A minibinder for an archaeal riboflavin kinase

The starting design was a helical minibinder of 67 residues, modelled with its first, third and fourth helices against riboflavin kinase from a Candidatus Aenigmatarchaeota archaeon. All structures and binding outcomes here were predicted by computation, and none was measured.

Target sequence: MRLKGRVVPGAMRGGMLIEKFYFRIKALLGFEPFKGTLNIKLEKPVEIEDFTTKTVDHILLDGRRMIEVYLAPAVLHVHAGGKMHDHESWAVRFAAPHQQKDLIEIIDKEKLEEKLNLKEGTELEITLFEQRKPEKGPPGMGLMRRIYGRESRLSI

Starting binder: PSEDELLEIFEKIKNLLGDKEKLKKMSSYELAKVAANKIKKEVSVPLTELEIALLAEDIADVIKLQN

Predicted complex (target, then binder):
Amino acid sequence: MRLKGRVVPGAMRGGMLIEKFYFRIKALLGFEPFKGTLNIKLEKPVEIEDFTTKTVDHILLDGRRMIEVYLAPAVLHVHAGGKMHDHESWAVRFAAPHQQKDLIEIIDKEKLEEKLNLKEGTELEITLFEQRKPEKGPPGMGLMRRIYGRESRLSI
Amino acid sequence: PSEDELLEIFEKIKNLLGDKEKLKKMSSYELAKVAANKIKKEVSVPLTELEIALLAEDIADVIKLQN
Repeated sequence: MRLKGRVVPGAMRGGMLIEKFYFRIKALLGFEPFKGTLNIKLEKPVEIEDFTTKTVDHILLDGRRMIEVYLAPAVLHVHAGGKMHDHESWAVRFAAPHQQKDLIEIIDKEKLEEKLNLKEGTELEITLFEQRKPEKGPPGMGLMRRIYGRESRLSI
Repeated sequence: PSEDELLEIFEKIKNLLGDKEKLKKMSSYELAKVAANKIKKEVSVPLTELEIALLAEDIADVIKLQN
């Protein structure tokens, strides 16, 4: 599925969440992620679950809230230097109750704004790959759920 | 490993990390790195890289949240 969007300013939350879950994300992706995300405002909202191939376990954001992290293969289509470049990467969404579905973040091993010479307002396209059986449940519905949900064994 | 084995590893490593007031001052990344190294050193049960990462980061998260 090919989507149109534009580069927007990022909130620092994406970088902080990558740092917090750095080793999980690294283990799932097979590379060391840059501690920041490229933020793209899409022309239309998307459900990242329809494209997701990897999930990260629930994340406690404030001691009580659980967040799921969805990772989907992506191709960025960027015009630079008078020609079109395709860059393989990963779309991420840190699922939260207030998450806007027309905002998508990109995780890569490099700072993509610098690598691809992207500025705020730059238009680009993203290809996402629909999954026949999209990842809807967390395969690593994680150790944290077990720890916090095992009230008779733990006092946390 | 079983759920109960993972919980035992979690508690063992959390207790071996020592002074929790000093640990709370570390970044989540640094604390998880310390926990991961402790798991690799002290745990004989075979663990995947993902399992080590999950344990280490969950231990770090619990330490940061404790009163």

On binder helix 1, L7 and F10 lay against target I147. On helix 3, Y29, A32 and K33 gathered around target F23. On helix 4, E57 hydrogen-bonded to the target backbone at Y22, F23 and R24, both E57 and D58 paired with target R24, and D61 paired with target K20. Each mutant was made from the best design so far, called the parent, and its substitutions were kept only if it improved on that parent.

1. The mutant E3→L, L6→D, L54→P was disfavored by the calculation. In the parent, E3 had rested on target R146 and L54 on target R24, while L6 grazed target L143. The mutant could not be placed reliably, so its contacts were unknown. Proline may have distorted helix 4, although its effect was not separated from the others.

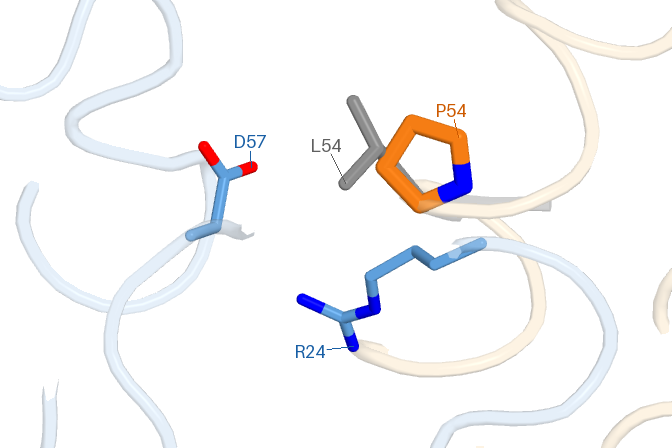
L54→P near target R24 and D57, overlaid on the parent's pose, with the old side chain gray, the new one orange and target residues blue. Throughout, dashed lines are the polar contacts of just the one model drawn; the description keeps to bonds found in a majority of the models.

2. S28→Q left predicted binding essentially unchanged, and the parent was retained. Serine and glutamine alike only brushed target K20 from helix 3. Elsewhere, binder L50 and L54 picked up target P138, while binder E3 left target R146. Position 28 seemed too peripheral for this polar exchange to matter.

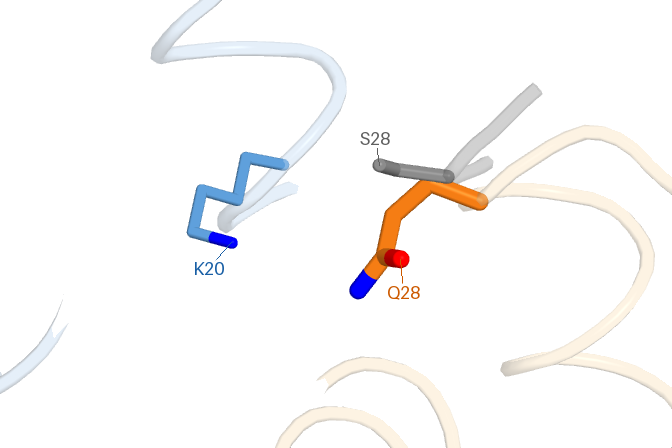
S28→Q beside target K20.

3. Together, D4→E, Y29→A, E49→Q and E57→D were predicted to diminish binding greatly. No dependable pose emerged. Binder D4 had lacked a steady partner and E49 had touched target A27, but the likelier costs lay elsewhere. Alanine removed the ring that had covered target E19, Y22 and F23, and aspartate may have been too short for the backbone hydrogen bonds made by binder E57.

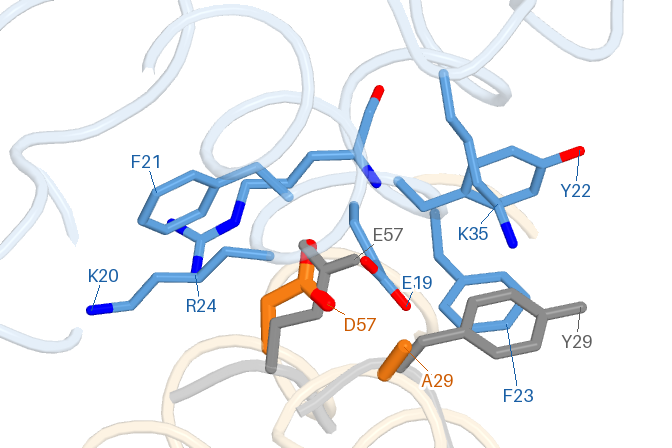
E57→D and Y29→A overlaid on the parent's pose, near target E19, Y22, F23 and R24.

4. The combination S27→R, L54→Y, L55→Y and E57→W was disfavored, and its position on the target was uncertain. Binder S27, in a loop, had only skimmed target E19, whereas L54 and L55 had met target R24 and L143, respectively. The new aromatics may have crowded the face of helix 4, and tryptophan could not reproduce the glutamate's salt bridge to target R24.

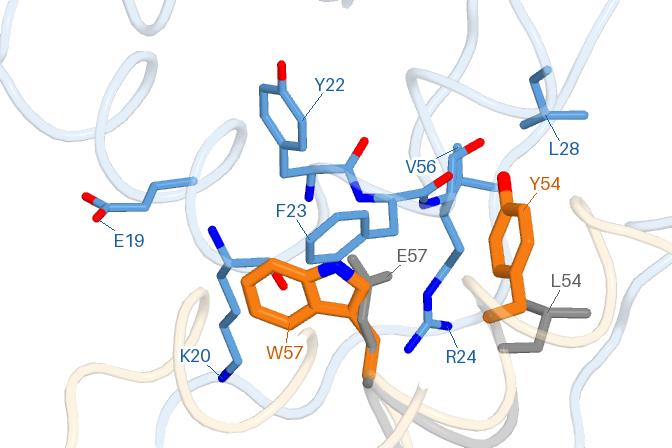
E57→W and L54→Y superimposed on the parent's pose, around target Y22, F23, R24 and L28.

5. With A32→L, L50→N and E57→D, predicted binding diminished sharply. The calculation produced no trustworthy complex. Binder A32 had sat against target F23, and L50 against target R24, A27 and L28. Asparagine was plausibly a poor match for that largely nonpolar patch, and the acid at binder position 57 had again been shortened, but no single cause could be assigned.

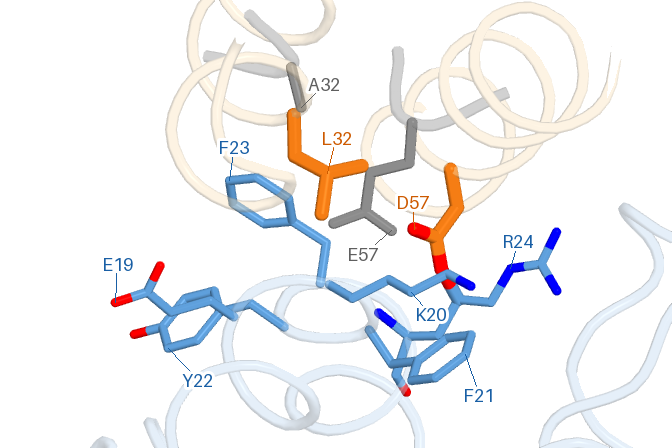
E57→D and A32→L beside the target stretch from E19 to R24.

6. D58→L, alone on helix 4, was predicted to boost binding greatly. The aspartate had formed a salt bridge with target R24 and touched target M144. Leucine gave up the bridge and settled among target L143, M144, I147 and Y148, while binder E3 gained contacts with target G142 and L143, including a hydrogen bond to the latter's backbone. This hydrophobic patch apparently preferred a nonpolar side chain to a charge that is costly to bury. The mutant became the parent.

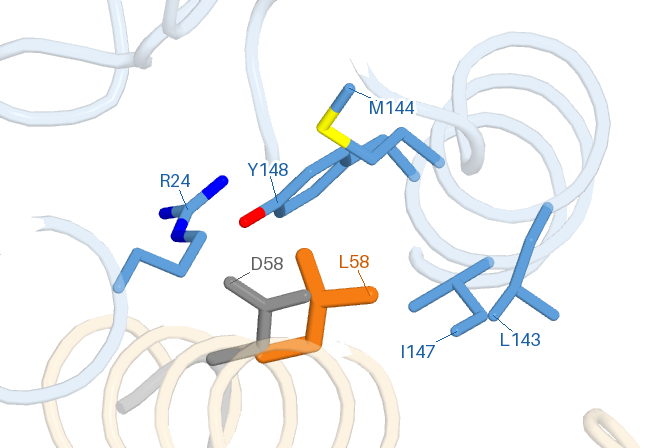
D58→L among target R24, L143, M144, I147 and Y148.

7. The set L31→A, A32→Q, E57→Q and L65→S was favored by the calculation. Binder Q32 kept alanine's contact with target F23 and added hydrogen bonds to the backbone of target E19 and K20. Binder Q57 traded glutamate's salt bridge and backbone bonds for hydrogen bonds to target R24 and the target K20 backbone, and lay against target F21 and H58. Binder position 65 moved from target L154 to L61, while binder position 31 stayed out of contact. The rearranged hydrogen bonds may have supplied the gain, and all four substitutions passed into the new parent.

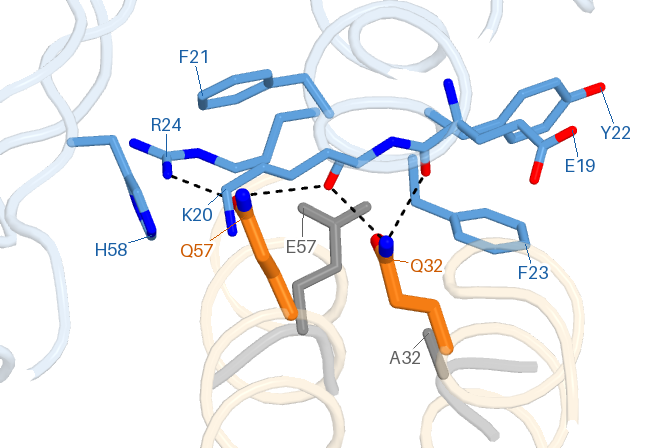
E57→Q and A32→Q with target E19, K20, F21, F23, R24 and H58.

8. Y29→Q, K33→W and L55→M were strongly disfavored as a group. Binder Q29 still reached target E19, Y22 and K35, even hydrogen-bonding to the lysine, but lost tyrosine's contact with target F23. Binder W33 touched target F23 as lysine had, and M55 remained at the fringe of target L143. Lost aromatic packing at position 29 was a reasonable, though unproven, explanation.

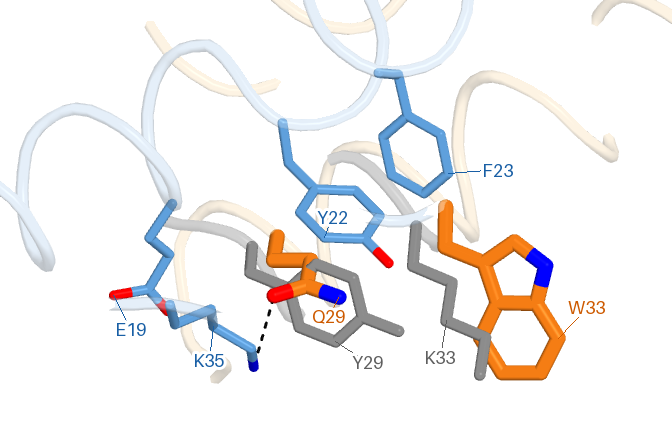
Y29→Q and K33→W beside target E19, Y22, F23 and K35.

9. For K33→Q, L54→M, Q57→F and L58→M, the prediction was much diminished binding. Binder positions 33 and 58 kept their partners, and M54 rested on target R24, P139 and G140, where leucine had made only light contacts. Binder F57 lay against target F21 and R24 without glutamine's hydrogen bonds. Binder E3 and Q32 also lost their bonds to the backbone of target L143 and E19, respectively. The added packing seemingly could not repay these polar losses.

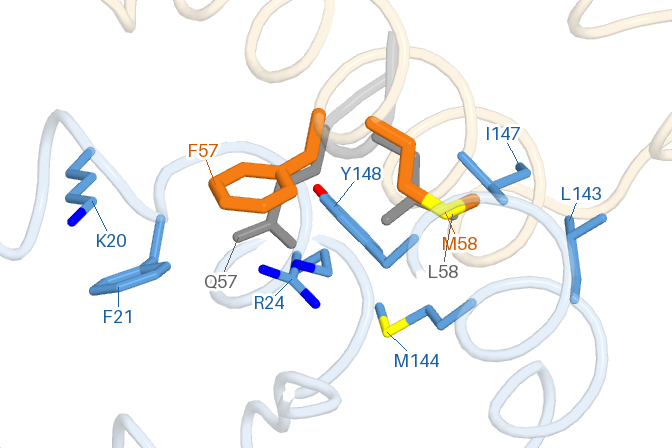
L58→M and Q57→F with target K20, F21, R24, M144 and Y148.

10. The single substitution Q32→L was heavily disfavored. Leucine preserved the contact with target F23, but its side chain could not hydrogen-bond to the backbone of target E19 and K20. The salt bridge from binder D61 to target K20 disappeared as well. This suggested that glutamine's value lay in its amide, which can satisfy exposed backbone groups and may have helped hold the neighboring contacts in place.

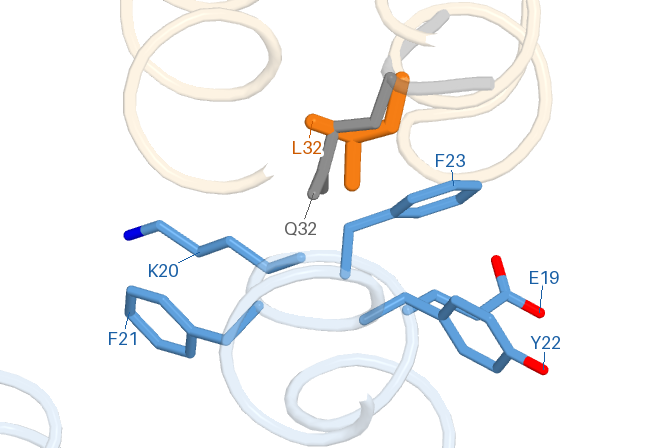
Q32→L next to target E19, K20 and F23.

11. A mutant carrying L7→R, K33→R, L58→I and S65→N was predicted to diminish binding severely. It had no reliable pose to inspect. In the parent, L7 and L58 had shared target L143 and I147, K33 had met target F23, and S65 had met target L61. A charge at position 7 may have suited the hydrophobic patch poorly, and isoleucine, which branches nearer the backbone, may have fitted less well than leucine.

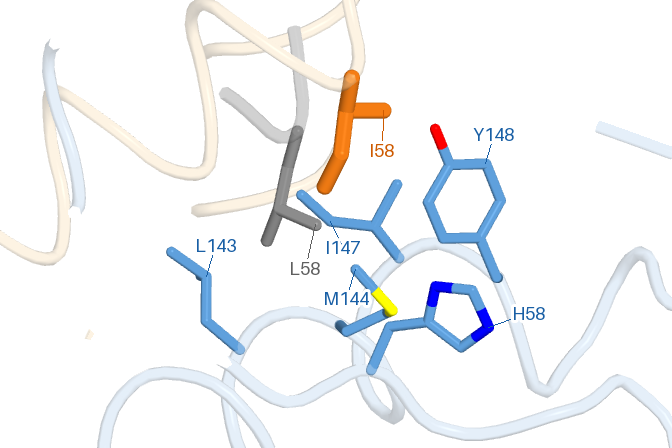
L58→I among target H58, L143, M144, I147 and Y148.

12. When E3→I, E11→G, L55→M and Q66→E were combined, the calculation strongly disfavored the result. Binder I3 still touched target R146, but without glutamate's salt bridge or its contacts with target G142 and L143. Binder G11 lost the bridge to target R150, E66 lost a faint contact with target E151, and M55 stayed marginal. Bridges from binder K14 to target E151 and from binder D61 to target K20 also vanished. Lost charge pairing, perhaps compounded by glycine loosening helix 1, probably contributed.

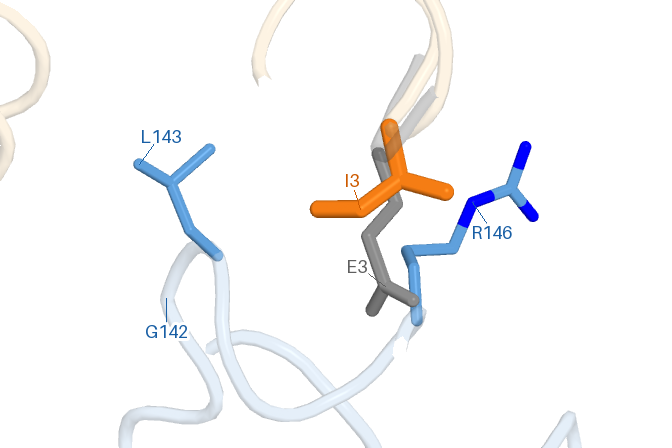
E3→I near target G142, L143 and R146, with the parent overlaid on the mutant's pose.

13. D4→F, E11→Q and D61→N brought a steep fall in predicted binding, with no convincing placement on the target. Each removed an acid from a salt bridge: binder D4 had paired with target R146, E11 with target R150, and D61 with target K20. Binder D61 had also hydrogen-bonded to target H58 and Y148. The result suggested that these acids mattered collectively, without showing which mattered most.

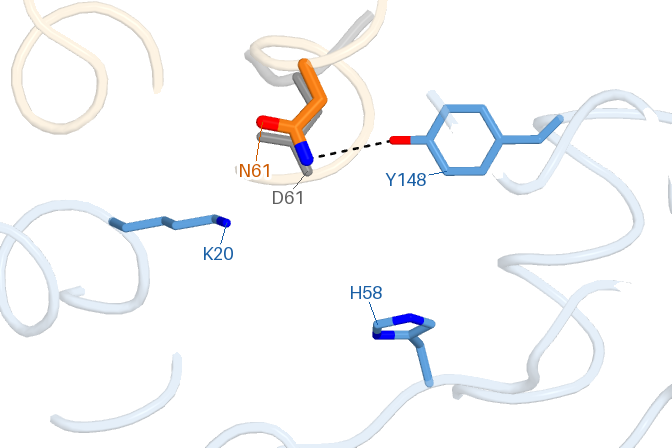
D61→N beside target K20, H58 and Y148.

14. On its own, Y29→M was predicted to diminish binding. From helix 3, methionine maintained the contacts with target Y22, F23 and K35 but no longer reached target E19. A flexible chain probably covered this partly aromatic surface less effectively than tyrosine's broad, rigid ring.

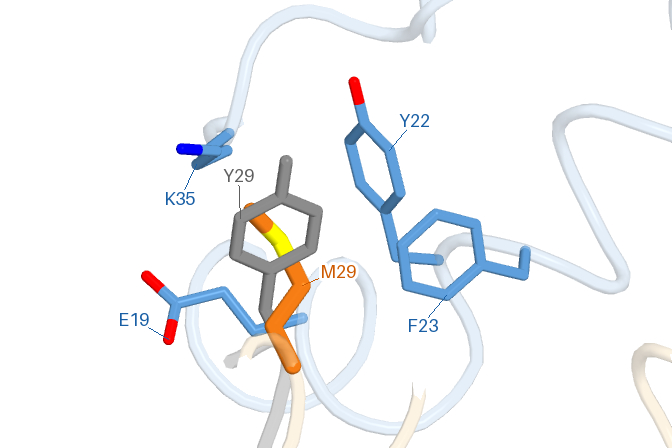
Y29→M against target E19, Y22, F23 and K35.

15. The substitutions A36→I, K40→R and S44→T were predicted to boost binding. Binder A36, on helix 3, had made no lasting contact, whereas isoleucine reached target F23. Position 40 on that helix and position 44 in the following loop had no steady partner before or after. Fuller burial of the target's phenylalanine was the simplest reading, although I36 was never tested alone. All three were carried forward in the new parent.

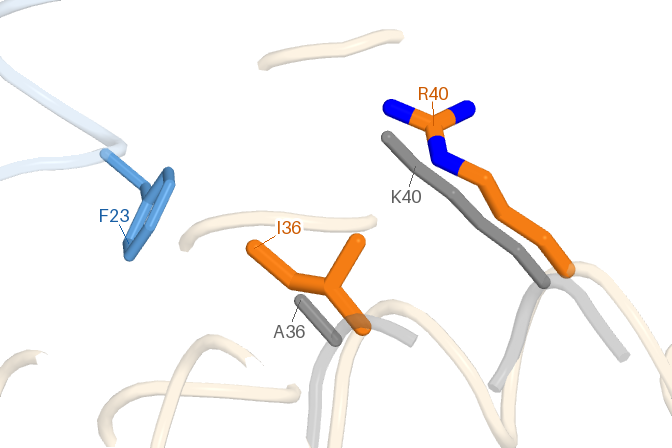
A36→I and K40→R, shown with target F23.

16. Made together, L7→Q, F10→M, Y29→K and Q57→Y were strongly disfavored, and the binding geometry was left unresolved. Binder L7 and F10 had both covered target I147, Y29 had spanned target Y22 and F23, and Q57 had hydrogen-bonded to target K20 and R24. With all three contacting helices altered, the loss could have come from poorer hydrophobic packing, missing hydrogen bonds or both.

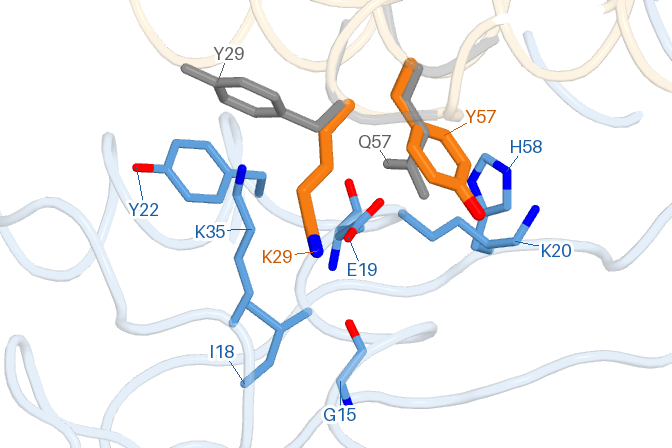
Q57→Y and Y29→K overlaid on the parent's pose, near target E19, K20, Y22, K35 and H58.

17. Under Y29→T, A53→D and D61→F, computed binding diminished greatly. No credible pose was obtained, leaving only the old contacts as a guide. Threonine was probably too small to replace tyrosine, aspartate put a charge where binder A53 had nestled against target F23 and R24, and phenylalanine could not make the polar links from binder D61 to target K20, H58 and Y148.

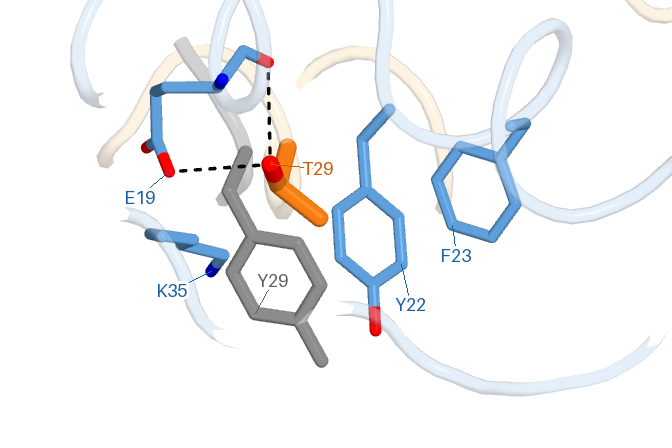
Y29→T beside target E19, Y22, F23 and K35.

18. The mutant F10→L, Q32→Y, L54→W was disfavored by a wide margin and could not be positioned with confidence. Leucine offered a smaller surface to target I147, and tyrosine removed the amide that had bonded to the backbone of target E19 and K20. Tryptophan added bulk where binder L54 had only grazed target R24, G140 and L143. Any of these might have contributed.

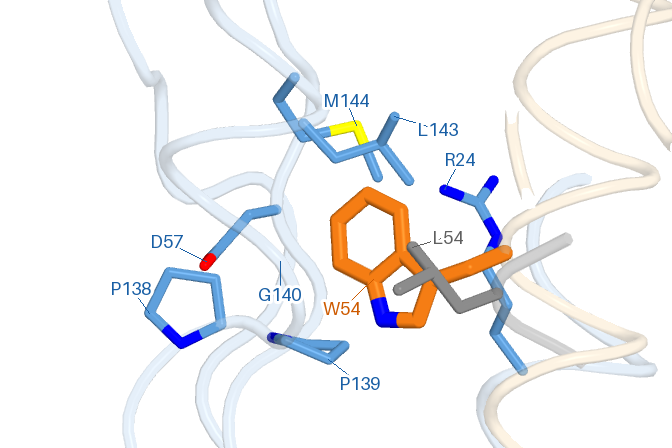
L54→W near target R24, P138, P139, G140 and L143.

The best design overall was mutant 15, which the calculation strongly favored over the start. It carried L31→A, A32→Q, A36→I, K40→R, S44→T, E57→Q, D58→L and L65→S, and its interface was predicted with confidence.

Final binder: PSEDELLEIFEKIKNLLGDKEKLKKMSSYEAQKVAINKIRKEVTVPLTELEIALLAQLIADVIKSQN

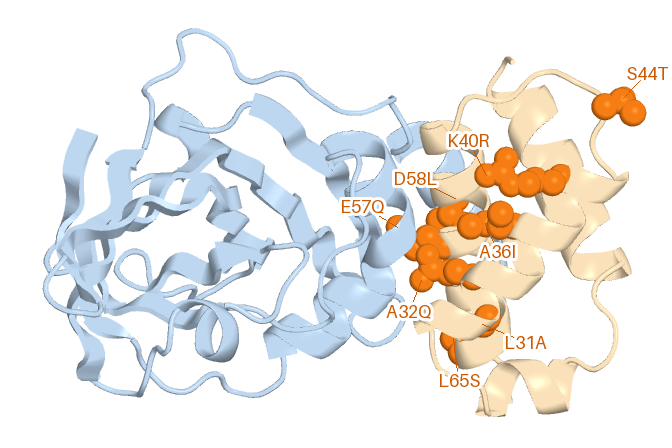
The whole final complex, with the target pale blue, the binder pale orange and side chains that differ from the start as orange spheres.

The predictions favored a binder that covered two hydrophobic areas of this target. The patch formed by target L143, M144, I147 and Y148 took leucine at binder position 58, the clearest single gain, alongside binder L6, L7 and F10. Around target F23, tyrosine was preferred at binder position 29, accompanied in the best design by a nonpolar I36 and a small A53.

The favored polar residues had specific partners. Binder Q32 and Q57 offered amides to the target backbone around K20, with the evidence most direct for Q32. Acids at binder positions 4, 11 and 61 met target R146, R150 and K20, respectively.

Single substitutions argued against aspartate at binder position 58, leucine at 32 and methionine at 29. Combined mutants argued more tentatively against aromatics at 57, proline or large rings at 54, polar residues at 7 and removal of the paired acids. Overall, the predictions favored nonpolar side chains on the target's nonpolar surfaces, with amides and acids preserved where it presented backbone groups or positive charge.